Target, a DUF5872 domain-containing protein from a viral metagenome (possibly a single domain of it): MSKTYKSRGRGRGIATRGWKNEKPGFHQKSVMLRKCGKKCFLGPGKSFPICKKNTCKVSSKGVYSAYIRARQYRTKGRKYRNISKKANNLLIRMGEKR

Starting nanobody: EVQLVESGGGLVQPGGSLRLSCAASGFTPGHANTAWFRQAPGKEREFVAESGFGGGTLYGASVVGRFTMSRDDSKNTVYLQMNSLRAEDTAVYYCAADGPADVPGGAEYWGQGTLVTVSS

Here is the predicted structure of the unmutated complex.
């Protein structure tokens, strides 16, 4: 009996559950940009953080949060469509969706 | 529209205490990261304290143990209780916030500041 791994994305509520406790605060984002660099932010500056606070480790919850938010704003400009594409590609690489 | 208005600054003697308030509007209560910063004349702005979306408070090394940040979500107000004040705490104190969670563009909001002077 083989175990089938779901390769489809998770529901939005489950996929981002607990992110509010992991996402960096106001000043923490500044510190993380300095220490971790742009890998922890999918948008310009300190926007769309995706790493767990106090770390340089990308969180799938953070990437899902960025994906959902960027899609909400997809009609507000090309940068949001680009951010959602980056987030989607990253989720695929992490094995979180297809 | 997001607005942050600080109050409670003034003149206080070394060793004294002062409580700053930051009234916020335009947020959903409990959905913003908030922080206090200060800027003394001729110096760069310095981190003082922040409270994250999920709770928990982080303090700058120069104020840890003396300052306490708190919030009252029913009044949409954050506070900075400053005890054991020293001359080097003299600065304009700013309240800052991110907009509602993960606001695109990394929008930051700042108050106009309230002056605290610690002098004999």
């Amino acid at each position: 009996m083989s175990k089938t791994y779901k390769s489809r994305g998770r529901g939005r509520g489950i996929a981002t559950r607990g992110w509010k406790n992991e996402k960096p605060g106001f000043h923490q984002k500044s510190v993380m940009l300095r220490k971790c660099g742009k890998k922890c932010f999918l948008g310009p500056g300190k926007s769309f953080p995706i790493c767990k606070k106090n770390t340089c480790k990308v969180s799938s919850k953070g990437v899902y949060s960025a994906y959902i938010r960027a899609r909400q704003y997809r009609t507000k400009g090309r940068k949001y469509r680009n951010i959602s594409k980056k987030a989607n590609n990253l989720l695929i690489r992490m094995g979180e969706k297809r | 529209e997001v607005q942050l208005v600080e109050s409670g600054g003034g003149l206080v003697q070394p060793g004294g205490s002062l409580r700053l308030s930051c009234a916020a509007s335009g947020f959903t209560p409990g959905h913003a990261n908030t922080a206090w910063f200060r800027q003394a004349p001729g110096k760069e702005r310095e981190f003082v304290a922040e409270s994250g979306f999920g709770g928990g408070t982080l303090y700058g090394a120069s104020v840890v143990g003396r300052f306490t940040m708190s919030r009252d979500d029913s009044k949409n107000t954050v506070y900075l209780q400053m005890n054991s004040l020293r001359a080097e705490d003299t600065a304009v104190y700013y309240c800052a916030a991110d907009g509602p969670a993960d606001v695109p563009g990394g929008a930051e909001y700042w108050g106009q500041g309230t002056l605290v002077t610690v002098s004999s």

The site combines helical target residues, including Phe26, His27, Lys29 and Arg69, with loop residues such as Lys23, Lys46 and Phe48. It is rich in positive charge and aromatic rings. At the start, binder residues Asn33, Ala35, Phe37, Ala96, Asp98, Glu108 and Trp110 surround target Phe26, while binder Glu50 hydrogen-bonds to the nearby target backbone.

Every structure and outcome here is predicted by computation, not measured. Numbering runs sequentially along each chain, without an antibody scheme. Each variant is built on and compared with the reference, the best design so far.

Problem: What does Ala101Asn do in the binder's CDR3 loop?

Solution: The calculation favors it, and it becomes the reference. Ala101 made a backbone hydrogen bond to target Arg69, whereas Asn101 only grazes that residue. Asparagine adds a polar amide, but the contacts do not explain the gain.

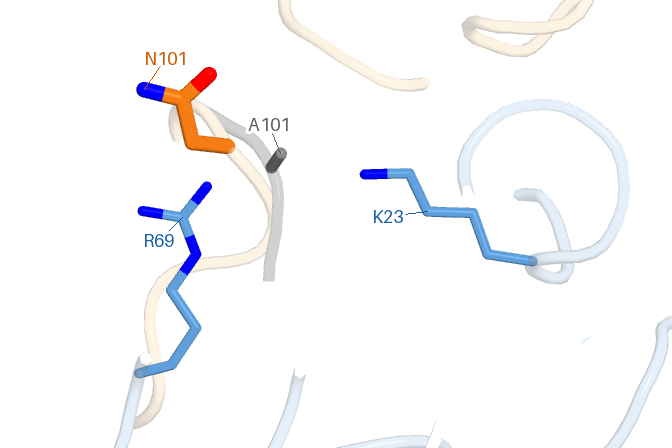
Ala101Asn near target Lys23 and Arg69, with the old side chain gray, the new one orange and target residues blue. Dashes in these pictures mark polar contacts in a single prediction; the text counts only contacts that most of the models share.

Problem: How does Asp102Gly, one position further along CDR3, fare?

Solution: Predicted affinity decreases sharply. Asp102 formed a salt bridge with target Lys23, and with glycine the model cannot place the binder reliably. Losing the charge and loosening the backbone could both contribute.

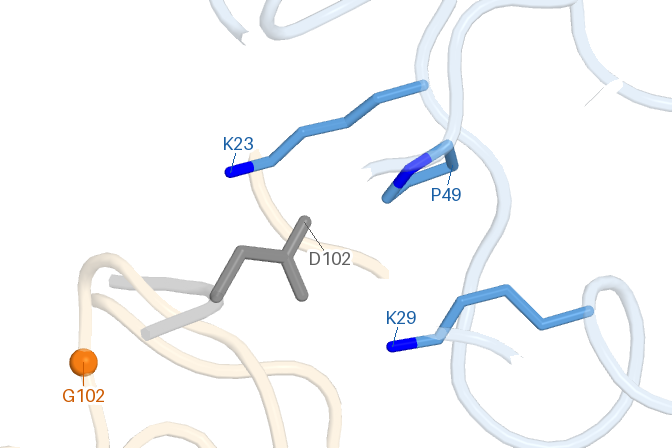
Asp102Gly laid onto the reference pose, with target Lys23, Lys29 and Pro49.

Problem: What happens when CDR3 takes Ala97Ile and Asp98Phe together?

Solution: The pair is strongly disfavored by the calculation, and the binder docks differently. Ile97 rests against target Phe26, which alanine only brushed. But Asp98 lay against that ring and paired with target Lys29, while Phe98 merely skims target Arg69. The missing salt bridge is a plausible cause, though the swaps cannot be judged separately.

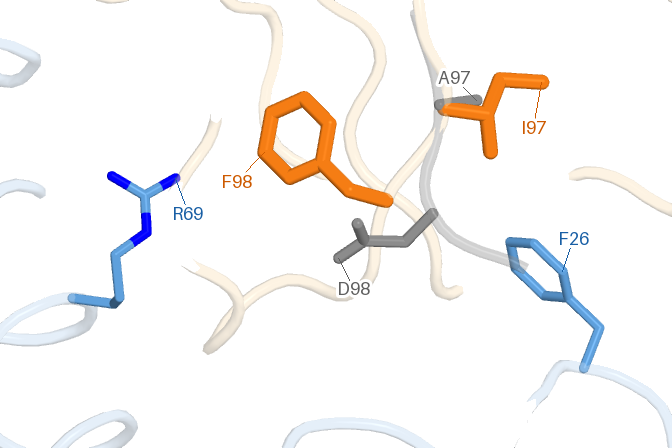
Ala97Ile and Asp98Phe with target Phe26 and Arg69, the old binder laid onto the new pose.

Problem: What about Ala96Leu, at the base of CDR3?

Solution: Predicted affinity falls steeply. Ala96 sits against target Phe26, and the leucine variant has no dependable pose. A methyl group probably fills the available space, leaving little room for a branched side chain.

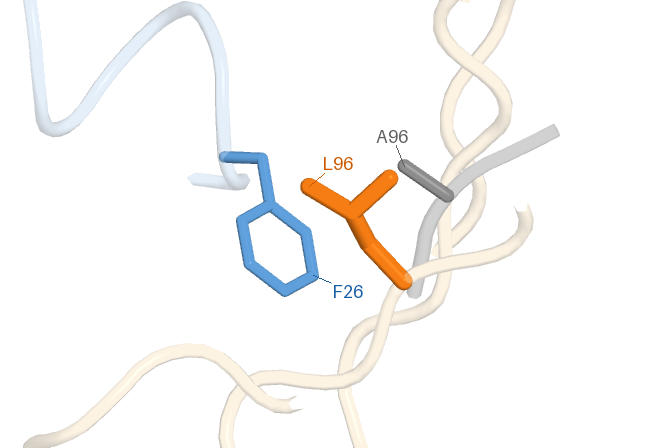
Ala96Leu beside target Phe26.

Problem: How does the CDR3 swap Asp102Met compare?

Solution: The calculation disfavors it heavily, and no convincing complex emerges. Methionine is long and neutral, so it cannot keep the salt bridge to target Lys23. Since glycine fares similarly, the lost carboxylate looks more important than side-chain size.

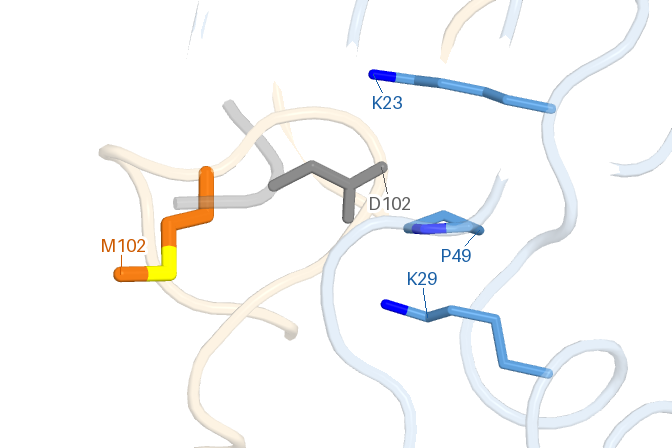
Asp102Met laid onto the reference pose, with target Lys23, Lys29 and Pro49.

Problem: What follows from Ala97Leu with Glu108Met, at opposite ends of CDR3?

Solution: There is a large decrease in predicted affinity, and the pose becomes uncertain. Ala97 lightly touched target Phe26, while Glu108 lay against the ring and formed a salt bridge with target Lys46. Methionine has similar reach but no charge. That loss, or the added bulk at 97, may be responsible.

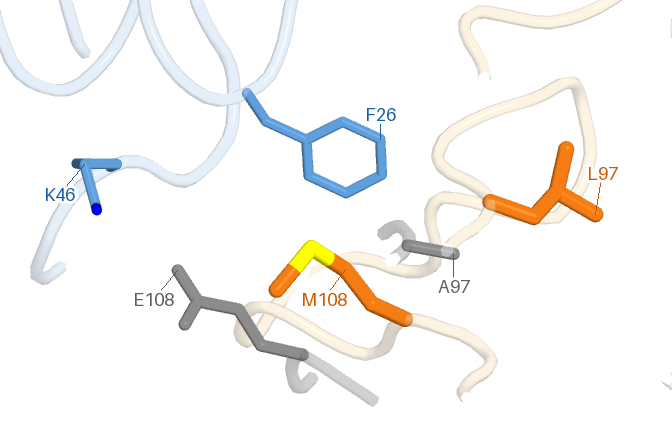
Ala97Leu and Glu108Met with target Phe26 and Lys46.

Problem: How do Gly106Ser and Glu108Asp behave together in CDR3?

Solution: This variant is strongly disfavored by the calculation and has no reliable placement. Gly106 just brushed target Ser47. Aspartate keeps the charge of Glu108 but may be too short to span target Phe26 and Lys46. Alternatively, the loop may need glycine's flexibility.

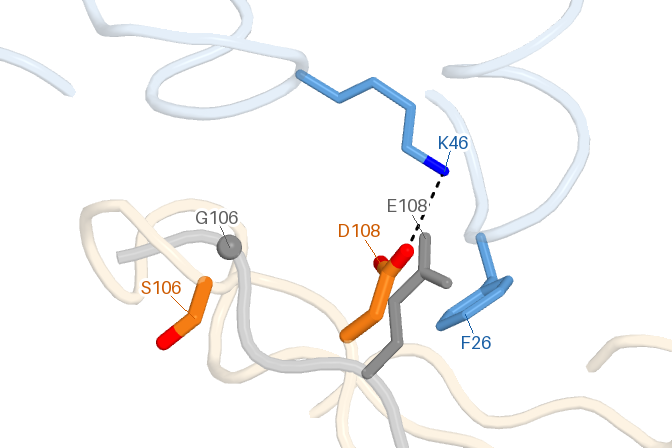
Gly106Ser and Glu108Asp with target Phe26 and Lys46.

Problem: And Gly106Ile with Glu108Met, at the same CDR3 positions?

Solution: Predicted affinity drops a long way, again without a trustworthy pose. Isoleucine adds bulk where glycine skimmed target Ser47, and methionine removes the charge facing target Lys46. Either could be the cause.

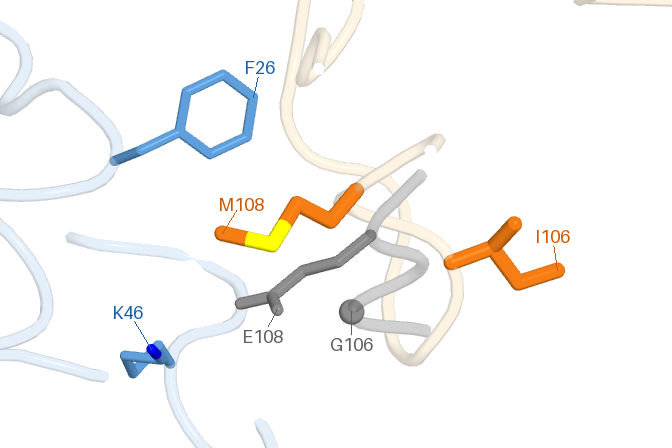
Gly106Ile and Glu108Met with target Phe26 and Lys46.

Problem: What is the effect of Asp98Pro in CDR3?

Solution: The calculation disfavors it by a wide margin, and the binder finds no settled position. Proline gives up the salt bridge to target Lys29 and constrains the backbone beside target Phe26. Together with the phenylalanine variant, this suggests that aspartate's charge or shape matters here.

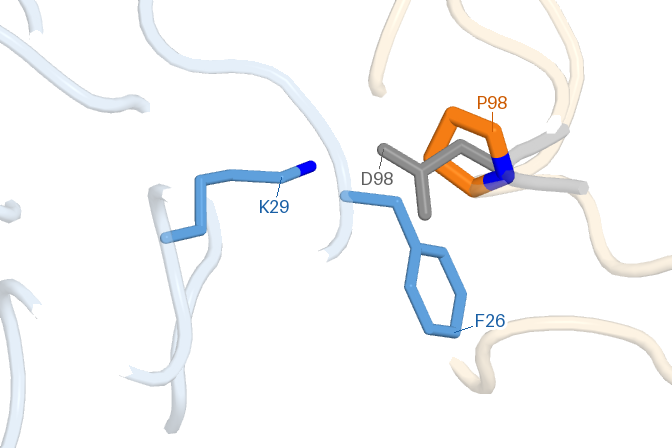
Asp98Pro with target Phe26 and Lys29.

Problem: What comes of Ala35Trp in CDR1 combined with Glu108Trp in CDR3?

Solution: Predicted affinity decreases greatly, and the model offers no credible pose. Both original residues touched target Phe26, so the large indole rings may overcrowd it. The salt bridge to target Lys46 is also forfeited, and these effects cannot be separated.

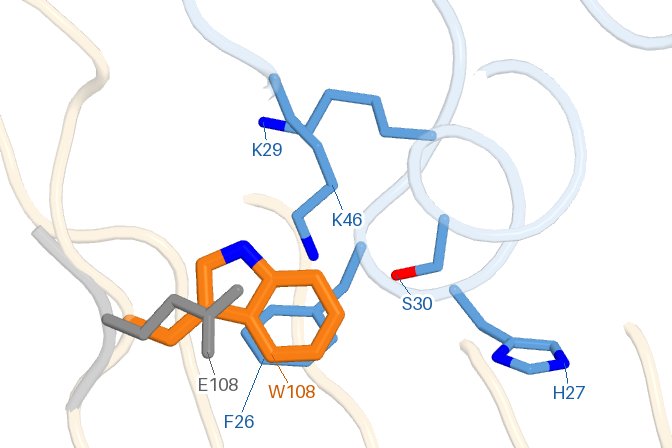
Glu108Trp laid onto the reference pose, with target Phe26, His27, Lys29 and Lys46.

Problem: What happens with Pro100Asp and Pro104Leu, both in CDR3?

Solution: Predicted affinity increases, and both swaps enter the reference. The pose shifts. Pro100 had no consistent contact, but Asp100 forms salt bridges with target Lys23 and Lys29, rests against Lys23 and Pro49, and makes a backbone-to-backbone hydrogen bond with Phe48. Pro104 lay against target Phe48, Tyr73 and Tyr80, whereas Leu104 has no lasting partner.

Meanwhile, binder Asn101 now meets target Phe48 and hydrogen-bonds to Ser65, and binder Asp102 lets go of Lys23. An added acid among lysines is a plausible benefit, but this variant alone cannot divide the credit.

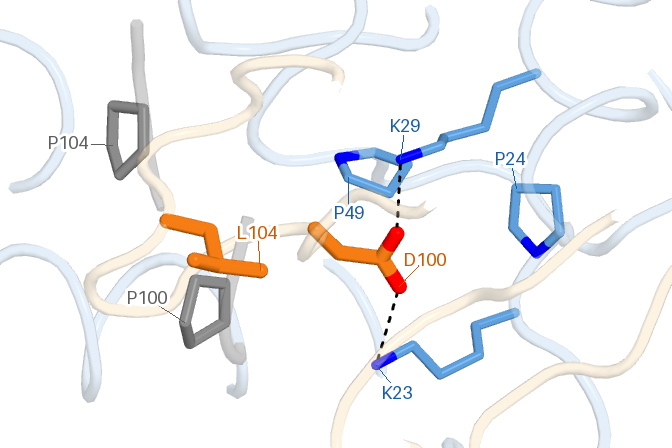
Pro100Asp and Pro104Leu with target Lys23, Lys29 and Pro49, the old binder laid onto the new pose.

Problem: How does Phe53Ser play out in CDR2?

Solution: It is favored by the calculation and carried forward. Phe53 had been lying against target Lys23, and Ser53 hydrogen-bonds to it instead. A small hydroxyl-bearing side chain plausibly suits the lysine's charged tip.

Elsewhere, binder Asp102 gains a hydrogen bond to target Ser47, and binder Glu108 settles against Lys46. Binder Asp100 loses its links to target Lys29, Phe48 and Pro49, so the gain accompanies a wider rearrangement.

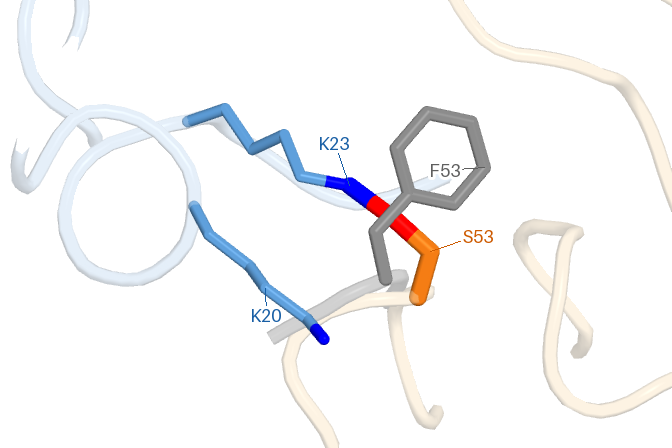
Phe53Ser with target Lys20 and Lys23.

Problem: What does Asn33Asp do in CDR1?

Solution: Predicted affinity decreases. Like asparagine, Asp33 sits against target Gly25 and Phe26. It adds salt bridges to target Lys23 and Lys29, and binder Asp98 gains one with Lys46. These contacts do not account for the decline, though burying another charge near Asp98 and Asp100 could be costly.

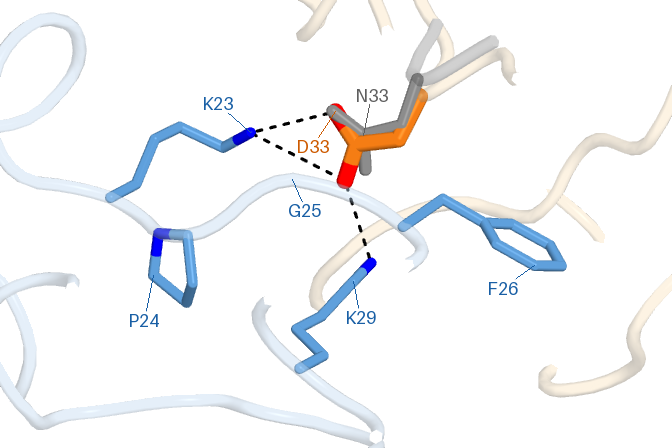
Asn33Asp with target Lys23, Gly25, Phe26 and Lys29.

Problem: What happens when Asp100Pro restores the original CDR3 residue?

Solution: The calculation disfavors the reversal. Asp100 lay against target Lys23, formed a salt bridge with it, and hydrogen-bonded through its backbone to Arg69. Proline holds no regular contact, and binder Asn101 loses its contacts with target Phe48 and Ser65. Because Leu104 stays, this isolates a benefit of Asp100, which probably both supplies charge and positions its neighbor.

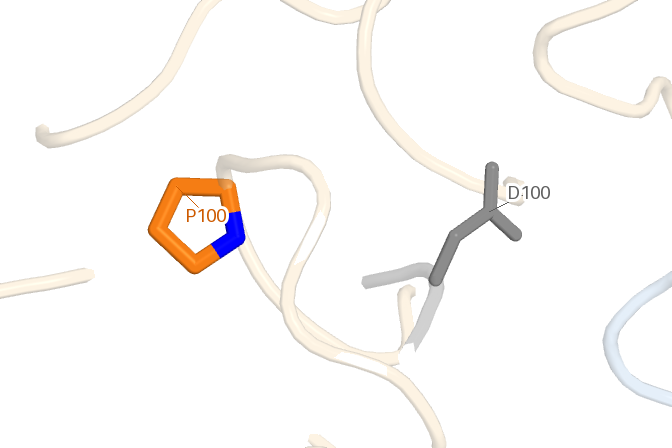
Asp100Pro, the old binder laid onto the new pose, with no target residue close enough to draw.

Problem: How does Glu50Asp in CDR2 fare?

Solution: It brings a large fall in predicted affinity. Asp50 keeps the hydrogen bonds to the backbone of target Phe26, His27 and Gln28, stays against Gly25 and His27, and adds contact with Phe26.

Further away, binder Asp100 regains target Lys29 and binder Asp102 meets Tyr73. But hydrogen bonds disappear between binder Ser53 and target Lys23, binder Asn101 and the target Ser65 backbone, and binder Asp102 and target Ser47. The shorter side chain may preserve its local grip by pulling the rest of the binder out of place.

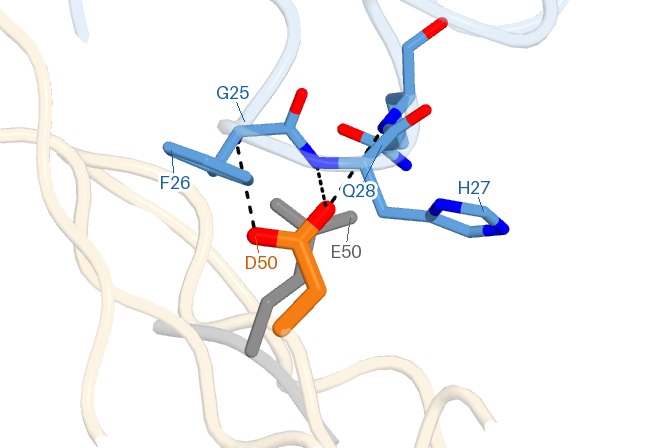
Glu50Asp with target Gly25, Phe26, His27 and Gln28.

Problem: What is the result of Ser53Val in CDR2?

Solution: The swap is disfavored by the calculation. Valine touches target Lys23 but cannot make serine's side-chain hydrogen bond. Binder Gly99 gains a backbone hydrogen bond to target Lys29, while Asp102 loses target Ser47 and Glu108 no longer lies snugly against target Lys46. Since serine beats both valine and phenylalanine, polarity seems to matter here.

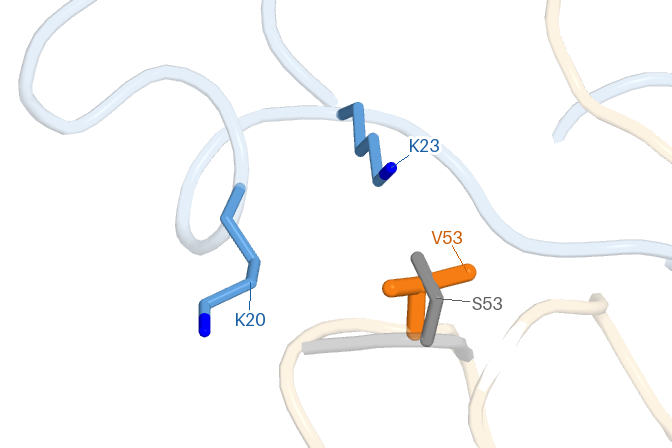
Ser53Val with target Lys20 and Lys23.

The best design overall carries Phe53Ser, Pro100Asp, Ala101Asn and Pro104Leu. The calculation favors it strongly over the start and models its interface with confidence.

Final sequence: EVQLVESGGGLVQPGGSLRLSCAASGFTPGHANTAWFRQAPGKEREFVAESGSGGGTLYGASVVGRFTMSRDDSKNTVYLQMNSLRAEDTAVYYCAADGDNDVLGGAEYWGQGTLVTVSS

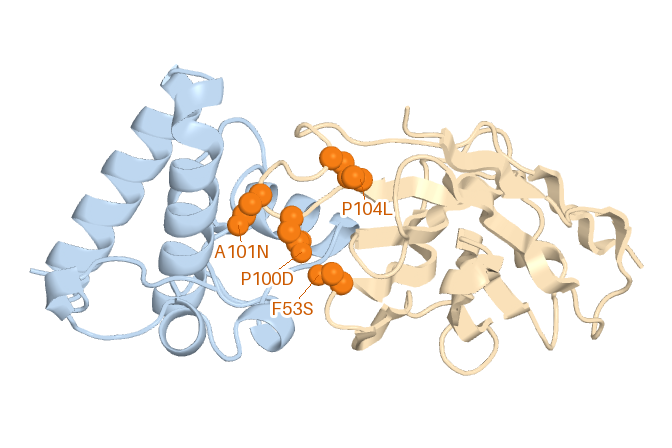
The final complex, with the target pale blue, the binder pale orange and side chains that differ from the start as orange spheres.

So what does this target want? The predictions favor a close fit around target Phe26, with small alanines at binder positions 35 and 96 alongside Phe37 and Trp110, and neutral Asn33. They favor the full length of binder Glu50 against the backbone of target residues 26 to 28, and a small polar side chain, Ser53, facing target Lys23.

In CDR3, they favor well-placed acids: binder Asp98 for target Lys29, Asp100 for Lys23, Glu108 for Lys46, and Asp102, which in the final model pairs with target Lys79 and hydrogen-bonds to Ser47 and Tyr80. Binder Asn101 adds an amide for target Ser65 and lies against Phe48 and Arg69. The evidence for Glu108 comes only from paired swaps, and the contribution of Leu104 remains unresolved.

The predictions argue against adding bulk around Phe26, removing those acids, shortening Glu50 or making position 53 hydrophobic. Nor do they reward negative charge everywhere: Asp33 makes new salt bridges, yet its predicted affinity is lower.